Scientist: The target is a DUF7344 domain-containing protein from Haladaptatus: MVGEAMTNSETPTETGISTAAPSTRDLSNVFDALQRPERRTVLSFLHECDADTIELDELGAHVSSRLTGTDETLVRSMLHHHHLPKLADYGFIDYDRTTLVIRPCADVDELLPLFVE

The starting antibody Fv, with its heavy chain (HC) and light chain (LC) each numbered sequentially, is: VH: QVQLVESGGGVVRPGRSLRLSCAASGFTFSSDDMNWVRQAPGKGLEWVAYIRSAGYRKYYRDSVKGRFTISRDDSKNTLYLQMNSLRTEDTAVYYCAREPEILDPGGATVNAMDVWGLGTTVTVSS VL: DIVMTQSPLSLSVTPGEPASISCRSSQSVTFSPGVYFLDWYLQKPGHSPQLLIYLNTYRFSGVPDRFSGSGSGTEYTLKISRVEAEDVGVYYCMQTLEHPYTFGQGTKLEIK

Co-folded model of the target and the binder:
Amino acid sequence: MVGEAMTNSETPTETGISTAAPSTRDLSNVFDALQRPERRTVLSFLHECDADTIELDELGAHVSSRLTGTDETLVRSMLHHHHLPKLADYGFIDYDRTTLVIRPCADVDELLPLFVE
Amino acid sequence: QVQLVESGGGVVRPGRSLRLSCAASGFTFSSDDMNWVRQAPGKGLEWVAYIRSAGYRKYYRDSVKGRFTISRDDSKNTLYLQMNSLRTEDTAVYYCAREPEILDPGGATVNAMDVWGLGTTVTVSS
Amino acid sequence: DIVMTQSPLSLSVTPGEPASISCRSSQSVTFSPGVYFLDWYLQKPGHSPQLLIYLNTYRFSGVPDRFSGSGSGTEYTLKISRVEAEDVGVYYCMQTLEHPYTFGQGTKLEIK
Repeated sequence: MVGEAMTNSETPTETGISTAAPSTRDLSNVFDALQRPERRTVLSFLHECDADTIELDELGAHVSSRLTGTDETLVRSMLHHHHLPKLADYGFIDYDRTTLVIRPCADVDELLPLFVE
Repeated sequence: QVQLVESGGGVVRPGRSLRLSCAASGFTFSSDDMNWVRQAPGKGLEWVAYIRSAGYRKYYRDSVKGRFTISRDDSKNTLYLQMNSLRTEDTAVYYCAREPEILDPGGATVNAMDVWGLGTTVTVSS
Repeated sequence: DIVMTQSPLSLSVTPGEPASISCRSSQSVTFSPGVYFLDWYLQKPGHSPQLLIYLNTYRFSGVPDRFSGSGSGTEYTLKISRVEAEDVGVYYCMQTLEHPYTFGQGTKLEIK
């Protein structure tokens, strides 16, 4: 008898997320998202805010108030050009570059504790 | 010591392919977004393509969509531009340029192209 | 695509005199109050481009204070208060509001 016990050890019993967001964020993306104080401040604010949408100007004012020595204009530029698109690609937010509106993904809060432990 | 060095340019006939490389050193390549910008002889600058850190998102100018592919290999600190179906109007010096991620709010953080390579020349002629 | 139009395309300046370069965009690159996605680059003869001004008004590290940017909406200006011989080259504006990023045609600055 062919004795190949090829156990396919990819276990779909891992929480393959029923929503698209958590399963599209591998650990490398989560670590990259949390690496920068700007991105940590964004995610923390979205967690605290519990709003459906937030505008870039409001987010920028918040982030700049928490980062020592930062110019609010520079913060808005970095959020718009770099941090928000990166967070959107990682699946933490939805960012509309035309309306400048940020929408948190519904399961962001549930993912962050899994990686802090 | 931050440096970008392009290579892979040459003279080719229309319809052929070239692959450009951009070797990066002196910075954390994997954290930064990267661009290709070209300049035809005697002409101005023309943005060609962009790739986000981690290689997730790519954008192209319309005239190269479907023919050019930007990619990166972070383990080799190298940016690539695969150019297929080359046309005479693709003749240019091709620059790679860094779009950095910067923590210092007083620094060169502005999502602009702060470090450029010296360029590599692509000539497409029959 | 956002079209960037520079004027003049060429200028010749006596050393020590001011220079002014205009850049007009086909649509506003003012994103919100105080946020202007417009950069300026200089390409010196035989060299790669170098960043001068970002977000319209901020000088990149090492850029002399004789360079300044101003404007809003669709009209932007780079000023050089006292032109020096090292300022020779081609100046480009570029918008970064959206992809594709687009440059102006360039303004060649020469010394008289």

Colleague: None of these binders has been made or assayed, so every structure and outcome is a prediction.

Scientist: What happens with HC R52D and HC P105Y?

Colleague: That design ranks far lower than the start. HC R52, in CDR-H2, lies against target P85 and K86 and forms a salt bridge with target D89, while HC P105 in CDR-H3 has no consistent contact. Aspartate may repel D89, but the variant cannot be placed reliably, and either substitution could be responsible.

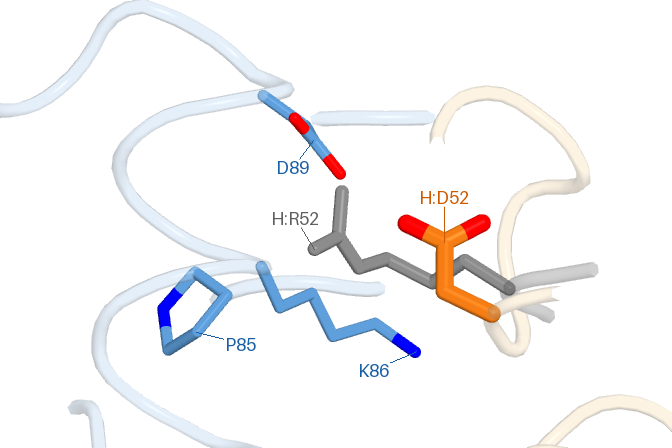
HC R52D beside target P85, K86 and D89, with the old side chain gray, the new one orange and target residues blue. Dashes in these pictures mark polar contacts in a single prediction; a bond that most other predictions lack is treated as absent in the text.

Scientist: What about HC E101W with LC F31W?

Colleague: It ranks lower than the start. HC E101, in CDR-H3, forms salt bridges with target R39 and K86, hydrogen-bonds to H82 and rests against R36 and H82. LC F31, in CDR-L1, sits on target H80. Tryptophan adds bulk at both sites and removes a charge suited to that basic patch, though the resulting contacts are uncertain.

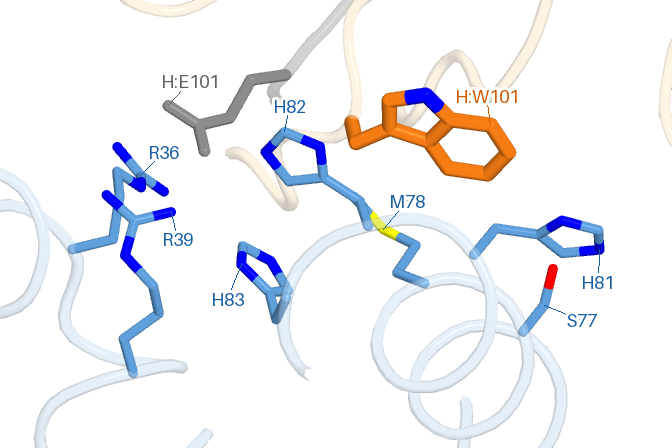
HC E101W near target R36, R39, H81, H82 and H83.

Scientist: And smaller residues there, HC E101D and LC F31V?

Colleague: Again the ranking is lower, with no dependable structure for the complex. Aspartate keeps the charge but may be too short to reach target R39 and K86, and valine offers target H80 less surface than a ring does. The two effects cannot be separated.

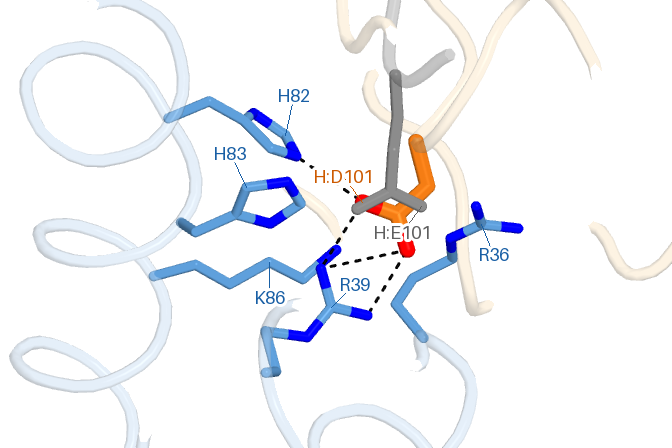
HC E101D with target R36, R39, H82, H83 and K86.

Scientist: How does HC S53Y with LC L55T fare?

Colleague: It ranks far below the start. HC S53 in CDR-H2 hydrogen-bonds to target K86, whereas LC L55 in CDR-L2 only grazes target L74. Tyrosine might not fit where serine does, but that is an inference, since the new arrangement is unresolved.

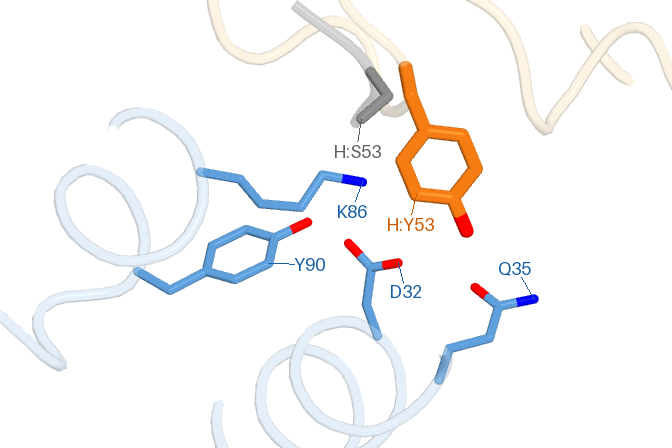
HC S53Y near target D32, Q35, K86 and Y90.

Scientist: Suppose CDR-H3 takes HC E101Q and HC N111Q.

Colleague: The design ranks much lower, and its position on the target is unclear. Glutamine keeps roughly the shape of HC E101 but cannot form its salt bridges. It also lengthens HC N111, which rests on target H81. Lost charge is a plausible cause, though it is not isolated.

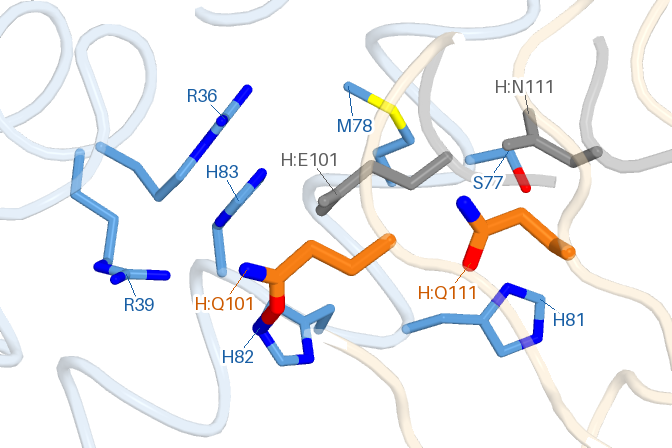
HC E101Q and HC N111Q with target R36, R39, H81 and H82.

Scientist: And HC E101N with HC N111T?

Colleague: This also ranks far lower, so the start remains the working design. Asparagine gives up both charge and reach toward target R39 and K86, while threonine puts a branched side chain where HC N111 meets target H81. No trustworthy geometry emerges to show which matters more.

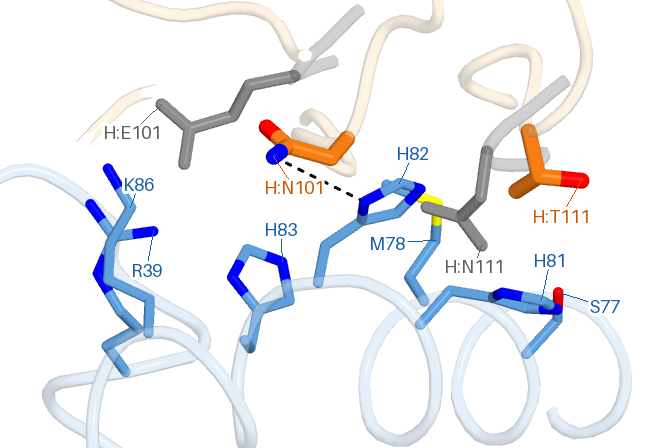
HC E101N and HC N111T near target R39, H81, H82 and K86.

Scientist: What do HC N111D and LC S32L do?

Colleague: Together they rank far higher, giving a new working design. HC 111 goes from resting against target H81 to hydrogen-bonding with it. In CDR-L1, LC S32 has no stable partner, but leucine nestles against target T73 and R76, probably using their nonpolar portions. Either substitution, or both, could supply the gain.

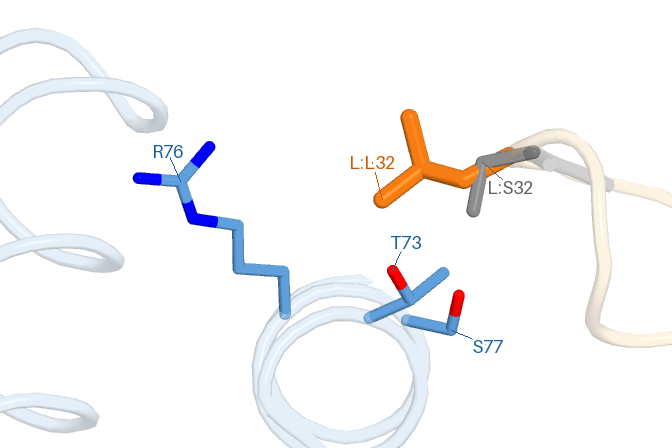
LC S32L with target T73, R76 and S77, the old binder overlaid on the new pose.

Scientist: From there, what about LC F31H and LC P33H?

Colleague: They rank lower than the working design, where LC F31 lies against target L56, H80 and L100. Histidine keeps none of that steadily, suggesting this patch prefers a hydrophobic ring. LC 33 trades a faint contact with target T73 for faint ones with D57 and R76, and LC L32 loses its packing against target T73.

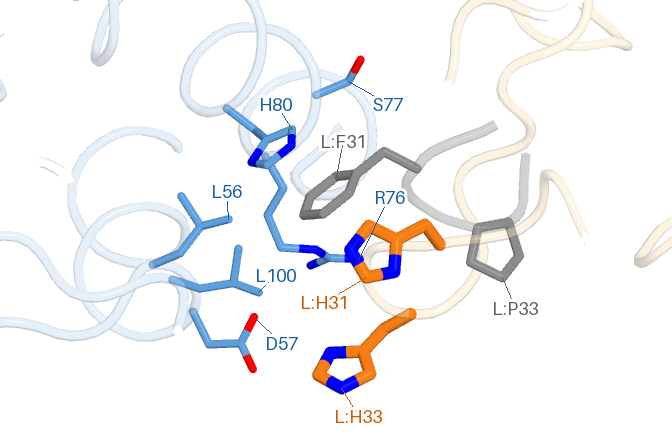
LC F31H and LC P33H near target L56, D57, R76, H80 and L100.

Scientist: How about HC T109N with LC F37S?

Colleague: That pair drops far down the ranking. HC T109, in CDR-H3, contacts target H82 and H83 and hydrogen-bonds to the latter. LC F37, in CDR-L1, covers target M78 and H81. Losing the threonine methyl and the aromatic ring could strip away packing, but the variant has no reliable placement to confirm it.

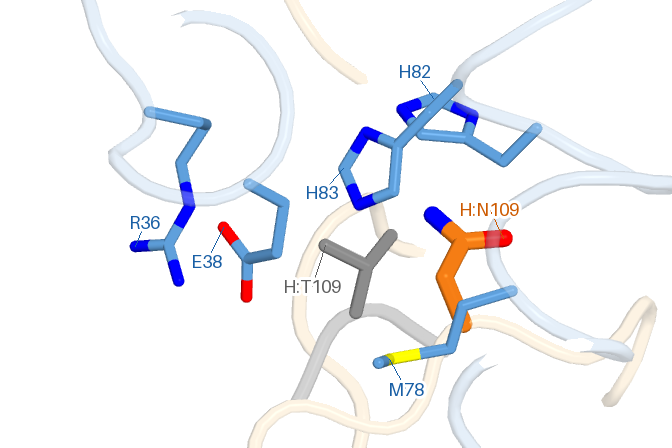
HC T109N with target R36, E38, M78, H82 and H83.

Scientist: And HC Y59A with LC F31L?

Colleague: It ranks far lower, with no clear binding arrangement. Leucine is hydrophobic but may not replace the flat ring against target L56, H80 and L100. HC Y59, in CDR-H2, has no persistent target contact, so the contacts cannot explain any part it plays.

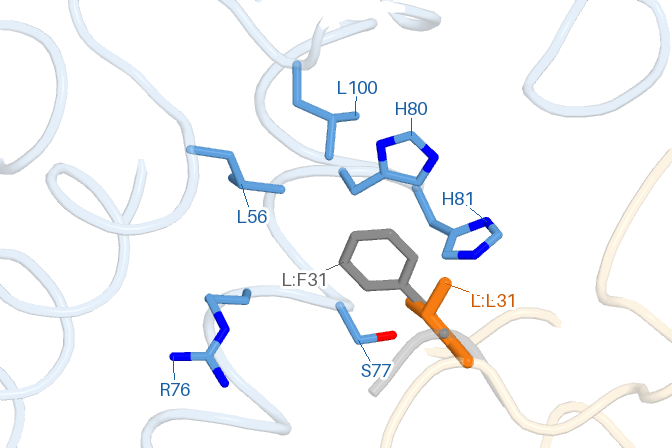
LC F31L beside target L56, H80, H81 and L100.

Scientist: What follows from HC R52S and HC Y56N in CDR-H2?

Colleague: The design ranks higher, and both substitutions carry forward. HC 52 gives up its packing against target K86 and its salt bridge with D89, which it now only brushes. HC 56, without a steady contact in the previous working design, now meets target D89 and hydrogen-bonds to it.

The binder also shifts: HC S53 gains a hydrogen bond to target Y90, HC A54 settles against target D89, and LC F31 reaches target H81. Smaller side chains may let the loop seat better, so the HC R52 salt bridge appears dispensable here.

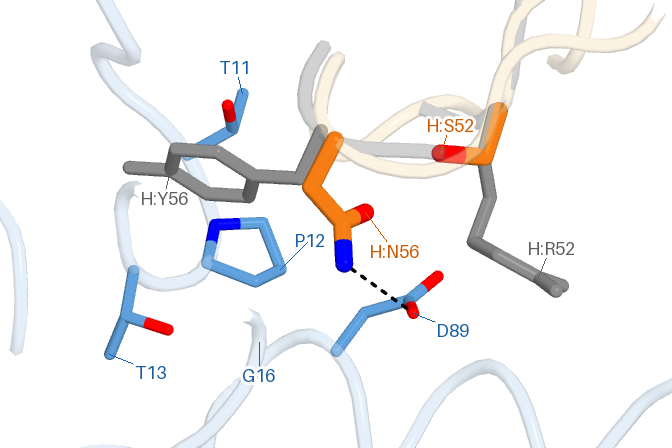
HC Y56N and HC R52S with target T11, P12, T13, G16 and D89, the old binder overlaid on the new pose.

Scientist: What about HC D111I with LC L97Y?

Colleague: It ranks higher and becomes the working design. HC D111 by now only skims target H81 and H82, whereas isoleucine packs against both, plausibly suiting their ring faces. In CDR-L3, LC 97 loses its packing and backbone hydrogen bond to target H81, keeping just a glancing contact.

Elsewhere, HC T109 gains hydrogen bonding to target E38 but leaves H82, and HC V110 meets target L74. The HC N56 hydrogen bond to target D89 and the HC E101 salt bridge to target K86 disappear. The new CDR-H3 contacts may outweigh these losses, but neither substitution can be credited alone.

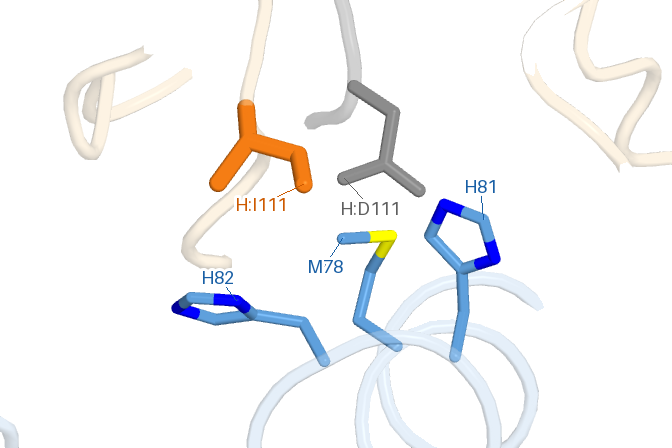
HC D111I with target M78, H81 and H82.

Scientist: How do HC S31R and HC L103Q compare?

Colleague: The ranking is essentially unchanged, and neither is kept. At HC 31, in CDR-H1, arginine retains the backbone hydrogen bond to target K86, adds packing against D32 and Q35, and hydrogen-bonds to Q35. HC 103, in CDR-H3, contacts target R36 either way, and HC N56 regains its hydrogen bond to target D89. The contacts do not explain why these additions bring no gain.

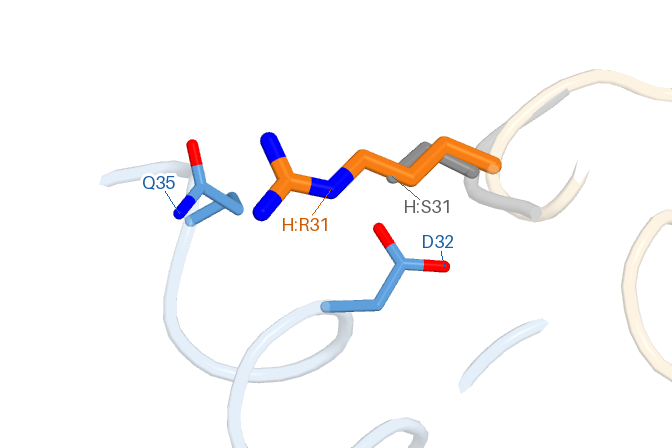
HC S31R beside target D32 and Q35.

Scientist: And HC N56Y with HC T109Y?

Colleague: That ranks far below the working design. HC 56 still rests on target D89. At HC 109, tyrosine hydrogen-bonds to target E38 and contacts E38 and M78, but loses threonine's interactions with R36 and H83 and its backbone bond to E38. LC L55 gains contact with target M78, while HC A108 leaves target L74 and HC V110 leaves both L74 and M78. The larger ring may be displacing CDR-H3, although its effect is not isolated.

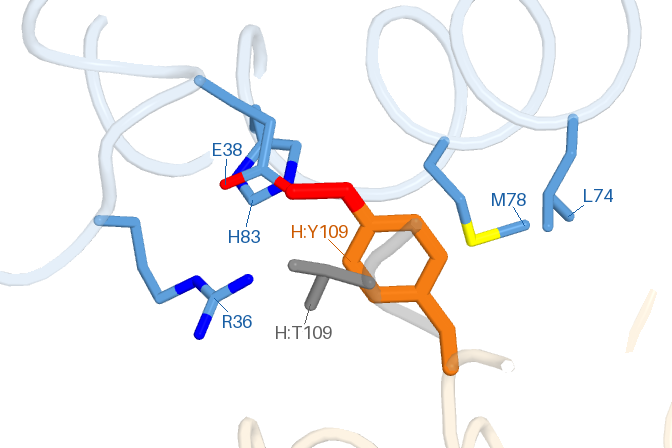
HC T109Y with target R36, E38, L74, M78 and H83, the old binder overlaid on the new pose.

Scientist: Which design ranks highest overall?

Colleague: The one carrying HC R52S, Y56N and N111I with LC S32L and L97Y. It ranks far higher than the start, and its interface is predicted with confidence: VH: QVQLVESGGGVVRPGRSLRLSCAASGFTFSSDDMNWVRQAPGKGLEWVAYISSAGNRKYYRDSVKGRFTISRDDSKNTLYLQMNSLRTEDTAVYYCAREPEILDPGGATVIAMDVWGLGTTVTVSS VL: DIVMTQSPLSLSVTPGEPASISCRSSQSVTFLPGVYFLDWYLQKPGHSPQLLIYLNTYRFSGVPDRFSGSGSGTEYTLKISRVEAEDVGVYYCMQTYEHPYTFGQGTKLEIK

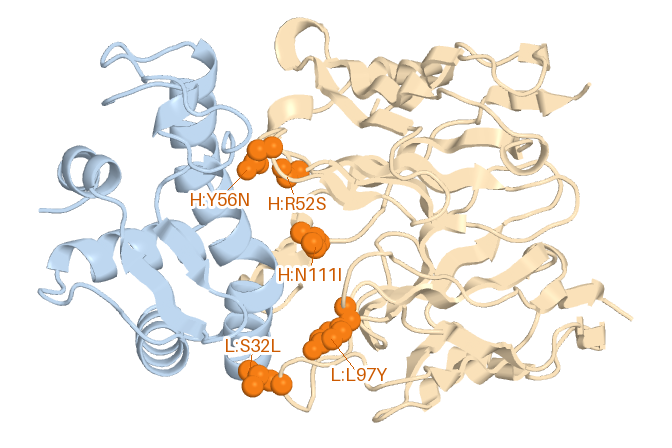
The whole final complex, with the target pale blue, the binder pale orange and side chains that differ from the start as orange spheres.

Scientist: So what does this target want from a binder?

Colleague: In CDR-H3, the predictions favor glutamate at HC 101 facing target R39 and H82, compact threonine at HC 109 against target R36, E38 and H83, and nonpolar residues at HC 108, 110 and 111 across target L74, M78, H81 and H82. In CDR-H2, they favor small residues at HC 52 to 54 and asparagine at HC 56 around target K86, D89 and Y90, with HC R57 supplying the salt bridge to D89.

In CDR-L1, they favor hydrophobic packing: LC F31 on target L56, H80 and L100, LC L32 and V35 along the target helix from T73 to S77, and LC F37 on target M78 and H81.

Because the substitutions come in pairs, each individual preference is tentative. Still, the predictions disfavor designs that replace HC E101, LC F31 or LC F37, put an acid at HC 52, or place tyrosine at HC 53 or HC 109.